# Reading a minibinder interface on a Leptospira SWIM-type protein

The target is a SWIM-type domain-containing protein from Leptospira interrogans, and the sequence shown may be just one of its domains. The site combines its N-terminus with nearby helices and loops.

Target sequence: MLSLKKAKEALSQVTKSLPSDTIIKRGIELFNFGEVHDLLETKQNHYYMKVSGTSAVYELEIQISSPKKTKVICNCPYDMDVYCKHAVAAILQIVFSGFINRKDKTKQPELSKILPSVSQKDLVKFLLEKAGSDPRFYKELTIFFHNPILNQELLIWKK

Starting binder, with 91 residues and four helices: LLAMLAAMKRQRSTLSRAQKERIVAFNEEYDDELDRMDSGEAPAFEEAYIDFFLEAMEVDGKNIASMRELLREAFKEYREFFRDFRARAAQ

The predicted pose of the binder on its target:
């Protein structure tokens, strides 16, 4: 579980302006409970993800620039502070996924190189285990395999 | 990803609002100890926290031993990642 001090240290790597401790603590809760989903670097230093709230899933776009300049677009109704709790959670996920100061690109191995070497039995086992513990992942798998456009992306991966 | 994320995901869908609030209240009360745990400087507190977390998640008795090992691995991986993060930031 991430402490407030460690969270502030991580946030300070990418922004000069921190929100209140109350907002940071709420963002830590979202991060700790795995409520940040689908993190994607859309282009260098640009990120997209979803963050689950109590009543809705919010979409965020985040640009992190030097020096310590971070712009956030969140479709939640909150705007009372520099960053909402969803933005805090999203920034924490970006940092702890290894994108910041990543001169060394070995932090996240390329899945297109790893997955082809894994047996179909092990892939199916992993997918079933993850789906059994994650209802949103279960739903996403069901949608994905009933969507022919998404299946084309898997075929490209196999090349 | 981290073993901690996998352990939390397996239990996250069963956590009630009251269970989450209990964990949050504990984390806020013991934030200084959590900070030391995150640095590898509180091994006794880490074991007490694992016991608390297993109880708060209401882990089935047959799964306690395996979940405990997953949590130990998750906290170790987290400490190692954060140490490496600081080293990269300090260059």
């Amino acid at each position: 579980m991430l402490s407030l001090k460690k969270a502030k240290e991580a946030l300070s790597q990418v922004t000069k302006s921190l929100p209140s401790d109350t907002i940071i603590k709420r963002g830590i809760e979202l991060f700790n409970f795995g409520e940040v989903h689908d993190l994607l670097e859309t282009k260098q230093n640009h990120y997209y993800m979803k963050v689950s709230g109590t009543s809705a899933v919010y979409e965020l776009e985040i640009q992190i620039s030097s020096p310590k300049k971070t712009k956030v677009i969140c479709n939640c109704p909150y705007d009372m502070d520099v960053y909402c709790k969803h933005a805090v959670a999203a920034i924490l996920q970006i940092v702890f996924s290894g994108f910041i100061n990543r001169k060394d690109k070995t932090k996240q191995p390329e899945l297109s190189k790893i997955l082809p070497s894994v047996s179909q039995k092990d892939l199916v086992k992993f997918l079933l285990e993850k789906a059994g513990s994650d209802p949103r992942f279960y739903k996403e798998l069901t949608i994905f395999f009933h969507n022919p456009i998404l299946n084309q992306e898997l075929l490209i991966w196999k090349k | 990803l981290l073993a901690m994320l996998a352990a939390m995901k397996r239990q996250r869908s069963t956590l009630s609002r009251a269970q989450k609030e209990r964990i949050v209240a504990f984390n806020e009360e013991y934030d200084d100890e959590l900070d030391r745990m995150d640095s590898g400087e509180a091994p006794a507190f880490e074991e007490a926290y694992i016991d608390f977390f297993l109880e708060a998640m209401e882990v089935d008795g047959k799964n306690i031993a395996s979940m405990r090992e997953l949590l130990r691995e998750a906290f170790k991986e987290y400490r190692e990642f954060f140490r490496d993060f600081r080293a990269r930031a300090a260059q």

All structures here are computed models of the complex, and all outcomes are predictions drawn from them, not measurements.

At the start, binder helices 1 and 2 gather around target F33. Acidic residues later in helix 2 meet target S3 through K6, helix 3 covers target M1, and the aromatic rings of helix 4 lie against target L2, V95 and F96.

## Step 1: R12L

Q: What does R12L, in binder helix 1, do?

A: It gives a large predicted gain. Arginine only grazes target F33 and G34, whereas leucine rests against target M1 and F33, a hydrophobic pair that probably prefers a nonpolar neighbour. Binder K9 also gains contacts with target F31 and N32, while binder L15 leaves F33. This becomes the best design so far.

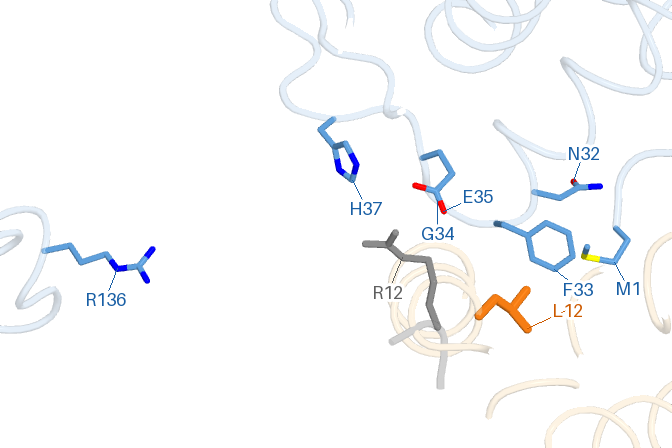
R12L, with the old side chain gray, the new one orange, and target residues including M1 and F33 blue. These views use one predicted model apiece and draw its polar contacts as dashes; a bond that most other predictions lack is treated as absent in the text.

## Step 2: K9Y/K20I/D38T

Q: How does K9Y/K20I/D38T, in helices 1 and 2, fare?

A: It is a far poorer predicted binder and is dropped. No reliable pose emerges. The substitutions put at risk hydrogen bonds from binder K9 and D38 to the target backbone at F31 and S3, and K20's salt bridge to target E35, but none can be blamed individually.

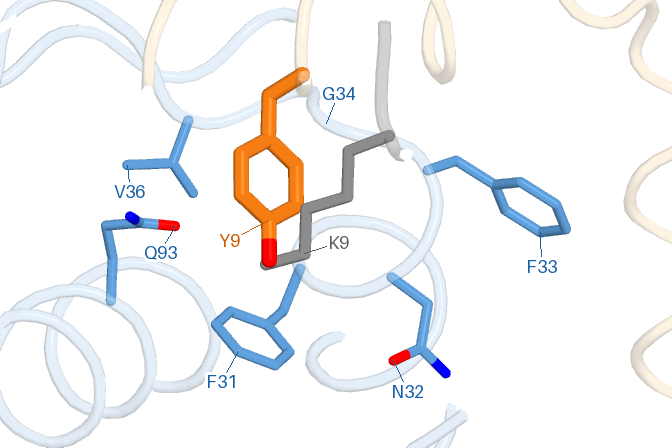
K9Y, overlaid on the earlier pose, near target F31, N32 and Q93.

## Step 3: K20R/D32E/R88F

Q: What follows from K20R/D32E/R88F, in helices 2 and 4?

A: The predicted effect is strongly negative, so the best design so far stands. K20R and D32E conserve charge, while R88F removes a side chain that hydrogen-bonds to the backbone of target N101. That loss may matter, but the variant cannot be placed confidently enough to tell.

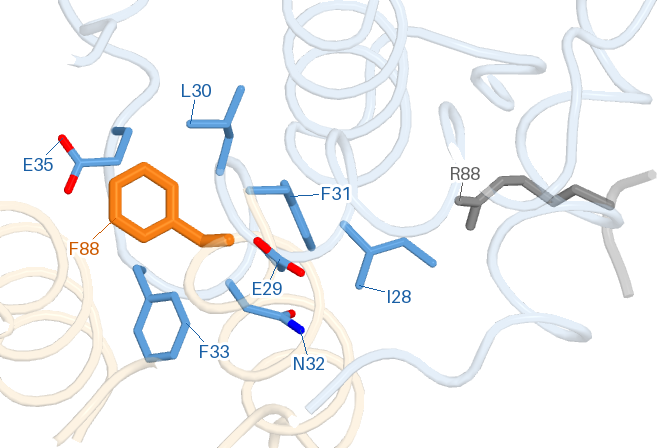
R88F, superimposed on the earlier pose, with target I28 through F33 drawn.

## Step 4: L1M/K9Q/V24T

Q: What happens with L1M/K9Q/V24T, spanning the binder's N-terminus and first two helices?

A: The modelled interface improves, and all three are carried forward. Binder Q9 keeps lysine's hydrogen bond to the target F31 backbone and adds one to target Q93. Binder T24 retains target E29 but loses F33, and binder M1 just brushes target S97. Glutamine's amide, both donor and acceptor, plausibly helps, though it is not tested alone.

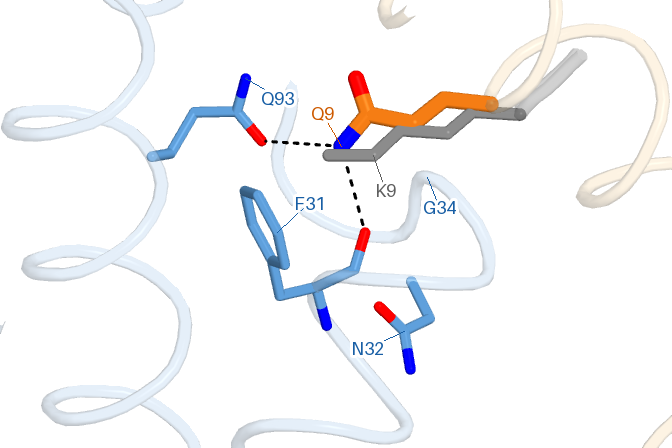
K9Q beside target F31, G34 and Q93.

## Step 5: L12F/F81V/F82Y

Q: How does L12F/F81V/F82Y, in helices 1 and 4, compare?

A: It is predicted to impair binding and is set aside. Binder F12 keeps leucine's partners, and Y82 adds a hydrogen bond to target E9. However, binder V81 reaches only target F96, where phenylalanine also covers V95 and G98. The lost packing may outweigh the new bond.

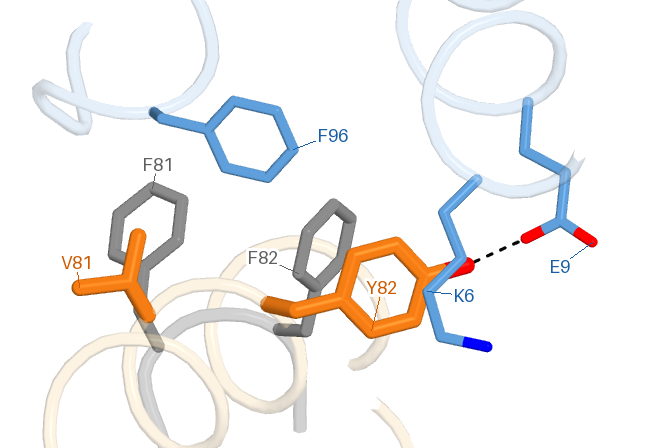
F82Y and F81V near target K6, E9 and F96, with the old binder overlaid on the new pose.

## Step 6: M8F/S13Y/A89N

Q: What is the effect of M8F/S13Y/A89N, in helices 1 and 4?

A: The result is a predicted loss, and none is kept. The old residues hardly reach the target. Now binder F8 meets target M1, Y13 lies against target E35 and H37, and N89 touches target Q13 and hydrogen-bonds to N101. These added contacts do not explain the loss.

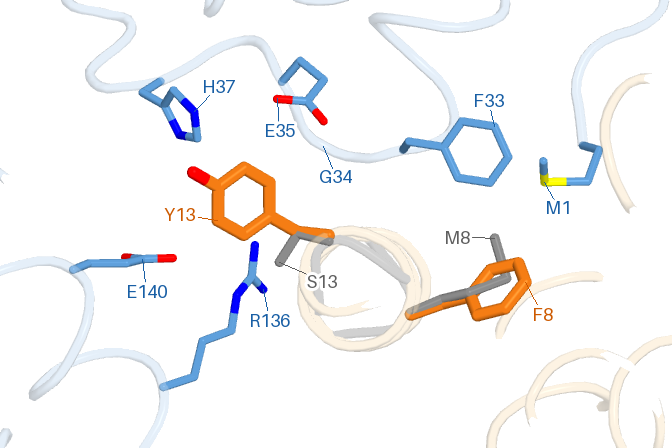
S13Y and M8F near target M1, E35 and H37, with the old binder overlaid on the new pose.

## Step 7: N27Y

Q: What does N27Y do in helix 2?

A: The modelled interface deteriorates sharply, so N27 stays. Asparagine lightly touches target M1 and N32, while tyrosine presses against M1 and hydrogen-bonds to its backbone. The ring may crowd the target's N-terminus, although the contacts themselves reveal no penalty.

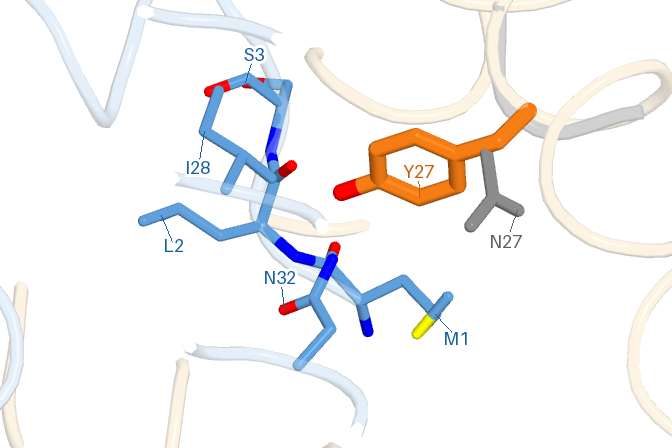
N27Y beside target M1, L2 and N32.

## Step 8: R17P/N27L/E28S

Q: How does the design respond to R17P/N27L/E28S, all in helix 2?

A: A large predicted loss follows, and the variant is discarded. Binder R17, N27 and E28 only skim the target, and their replacements have no dependable pose, so the cause is unclear. Proline could alter the start of the helix, or position 27 may need a small polar residue.

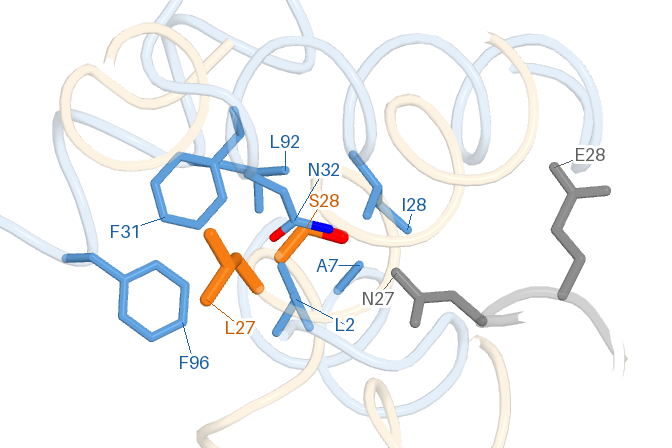
N27L and E28S, placed on the earlier pose, with target L2, I28 and N32.

## Step 9: L15V/F82Y/F85W

Q: What comes of L15V/F82Y/F85W, in the loop after helix 1 and in helix 4?

A: This is a poorer predicted binder and is not retained. Binder V15 loses a faint contact with target F33, Y82 again bonds to target E9, and W85 meets the same target A10, Q13 and V95 as phenylalanine. Tryptophan's bulk brings no new partner, but the responsible substitution is not isolated.

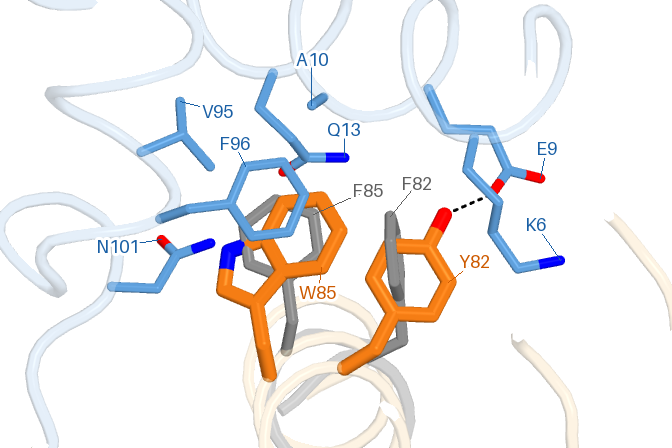
F85W and F82Y against target E9, Q13, V95 and F96.

## Step 10: Q9R/L12R/I23F

Q: Where does Q9R/L12R/I23F, in helices 1 and 2, leave the design?

A: It is predicted to impair binding severely, and the best design so far is unchanged. No trustworthy pose is found. Binder Q9, which bonds to target F31 and Q93, is replaced along with two aliphatic neighbours of target F33. Undoing R12L probably contributes, given step 1.

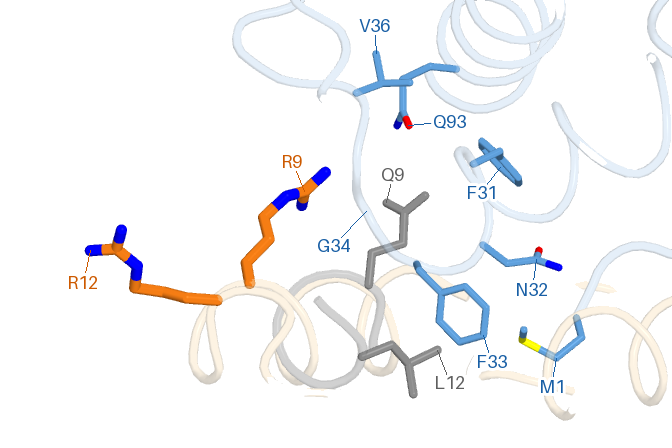
Q9R and L12R, overlaid on the earlier pose, near target M1, F33 and Q93.

## Step 11: K20R

Q: What does K20R, in helix 2, do alone?

A: Predicted binding is essentially unchanged, and lysine stays. Both side chains lie against target F33 and form a salt bridge with E35, so they appear interchangeable. This suggests that K20R alone does not account for step 3.

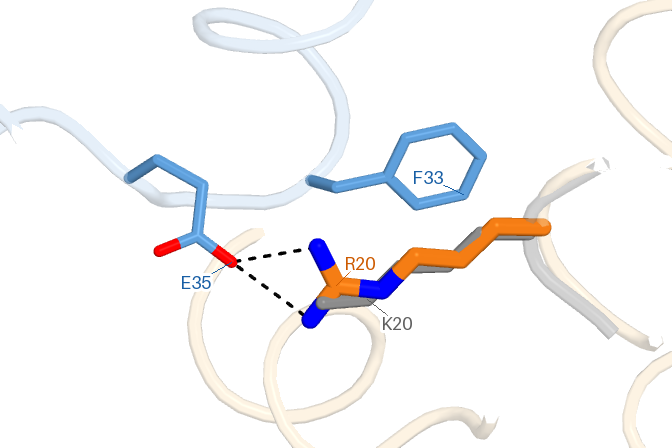
K20R beside target F33 and E35.

## Step 12: R86W

Q: How does R86W, in helix 4, turn out?

A: Its predicted effect is strongly negative, so R86 remains. Arginine forms a salt bridge with target E9, despite sitting near the positive target K6. Tryptophan cannot supply that charge pairing, a likely cause, although its own placement is uncertain.

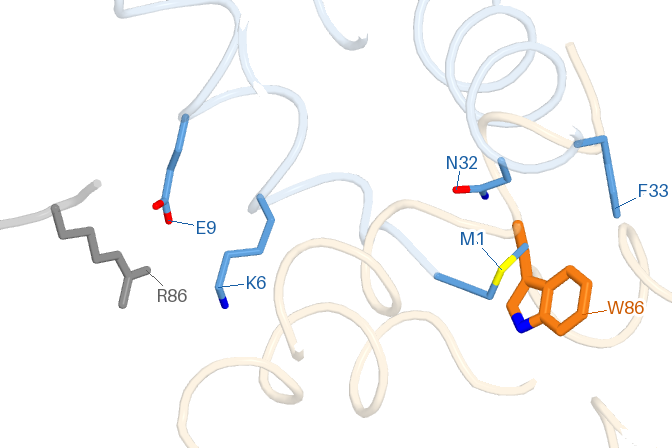
R86W, superimposed on the earlier pose, with target residues including K6 and E9.

## Step 13: F85L

Q: What results from F85L, in helix 4?

A: The variant is a better predicted binder and becomes the best design so far. Leucine keeps target Q13 and trades A10 and V95 for E9. Elsewhere, binder L5 and N27 gain packing with target F96 and M1 respectively, and binder E28 forms a salt bridge with target R26. The smaller side chain may let the whole binder settle differently.

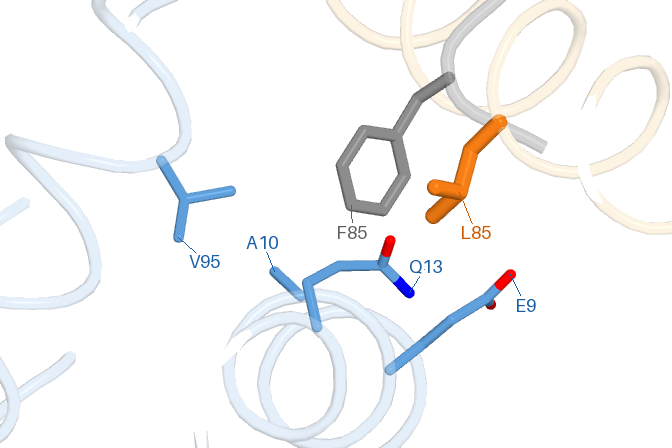
F85L among target E9, A10, Q13 and V95.

## Step 14: S13H

Q: What is the outcome of S13H, in helix 1?

A: The predicted effect is neutral, and serine is retained. Serine sits against target G34, while histidine hydrogen-bonds to target E35 and the backbone of F33 and G34. These bonds may merely replace ones made with water.

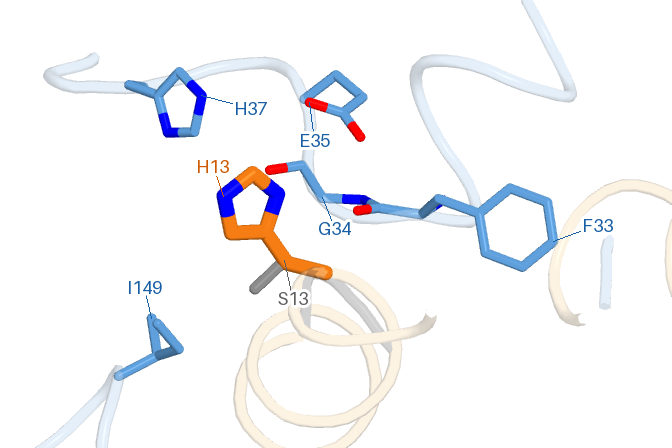
S13H near target F33, G34 and E35, with the old binder overlaid on the new pose.

## Step 15: K20V/D38L/F53L

Q: How does K20V/D38L/F53L, in helices 2 and 3, fare?

A: It brings a predicted gain, and all three are kept. Binder V20 gives up the salt bridge to target E35 but nestles against E29 and F33. Binder L38 exchanges a hydrogen bond to the target S3 backbone for packing across L2, S3 and K6, while binder L53 largely withdraws from target M1. Binder T24 also gains a hydrogen bond to target E29. Added nonpolar packing may offset the losses, but the credit cannot be divided.

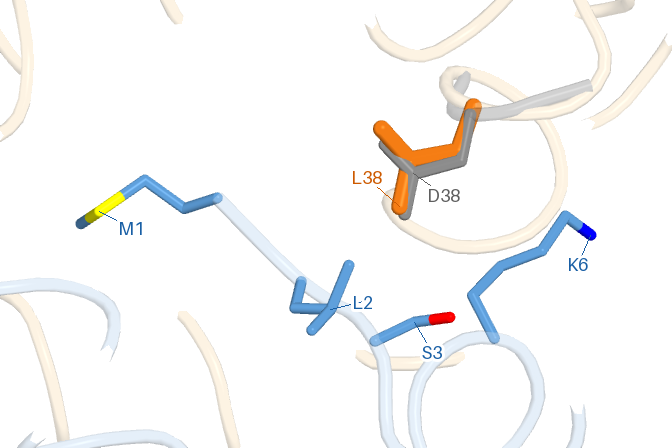
D38L beside target L2, S3 and K6.

## The resulting design

The best design overall carries L1M/K9Q/R12L/K20V/V24T/D38L/F53L/F85L and is a far better predicted binder than the start.

Final sequence: MLAMLAAMQRQLSTLSRAQVERITAFNEEYDDELDRMLSGEAPAFEEAYIDFLLEAMEVDGKNIASMRELLREAFKEYREFFRDLRARAAQ

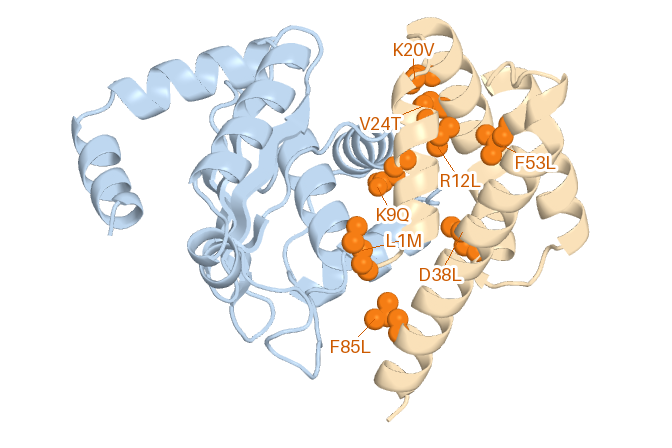
The final complex, with the target pale blue, the binder pale orange, and side chains that differ from the start as orange spheres.

## What this target wants

The predictions favor nonpolar cover for two target patches. Around target M1 and F33, leucine at binder position 12 has the clearest support, accompanied by L15, V20, I23 and Y49. Around target L2 and F96, binder L5 and L38 join aromatic residues at 78, 81 and 82. At binder position 85, leucine is preferred to phenylalanine.

The favored models also keep specific polar partners: binder Q9 for target F31 and Q93, binder D31, D35 and S39 for target S3 through K6, binder T24 for target E29, binder E28 for target R26, and binder R86 for target E9.

The predictions argue against arginine at binder position 12, tyrosine at 27 and tryptophan at 86. Evidence against F81V and F82Y is weaker, because they appear only in combinations. Extra hydrogen bonds alone do not ensure a predicted gain.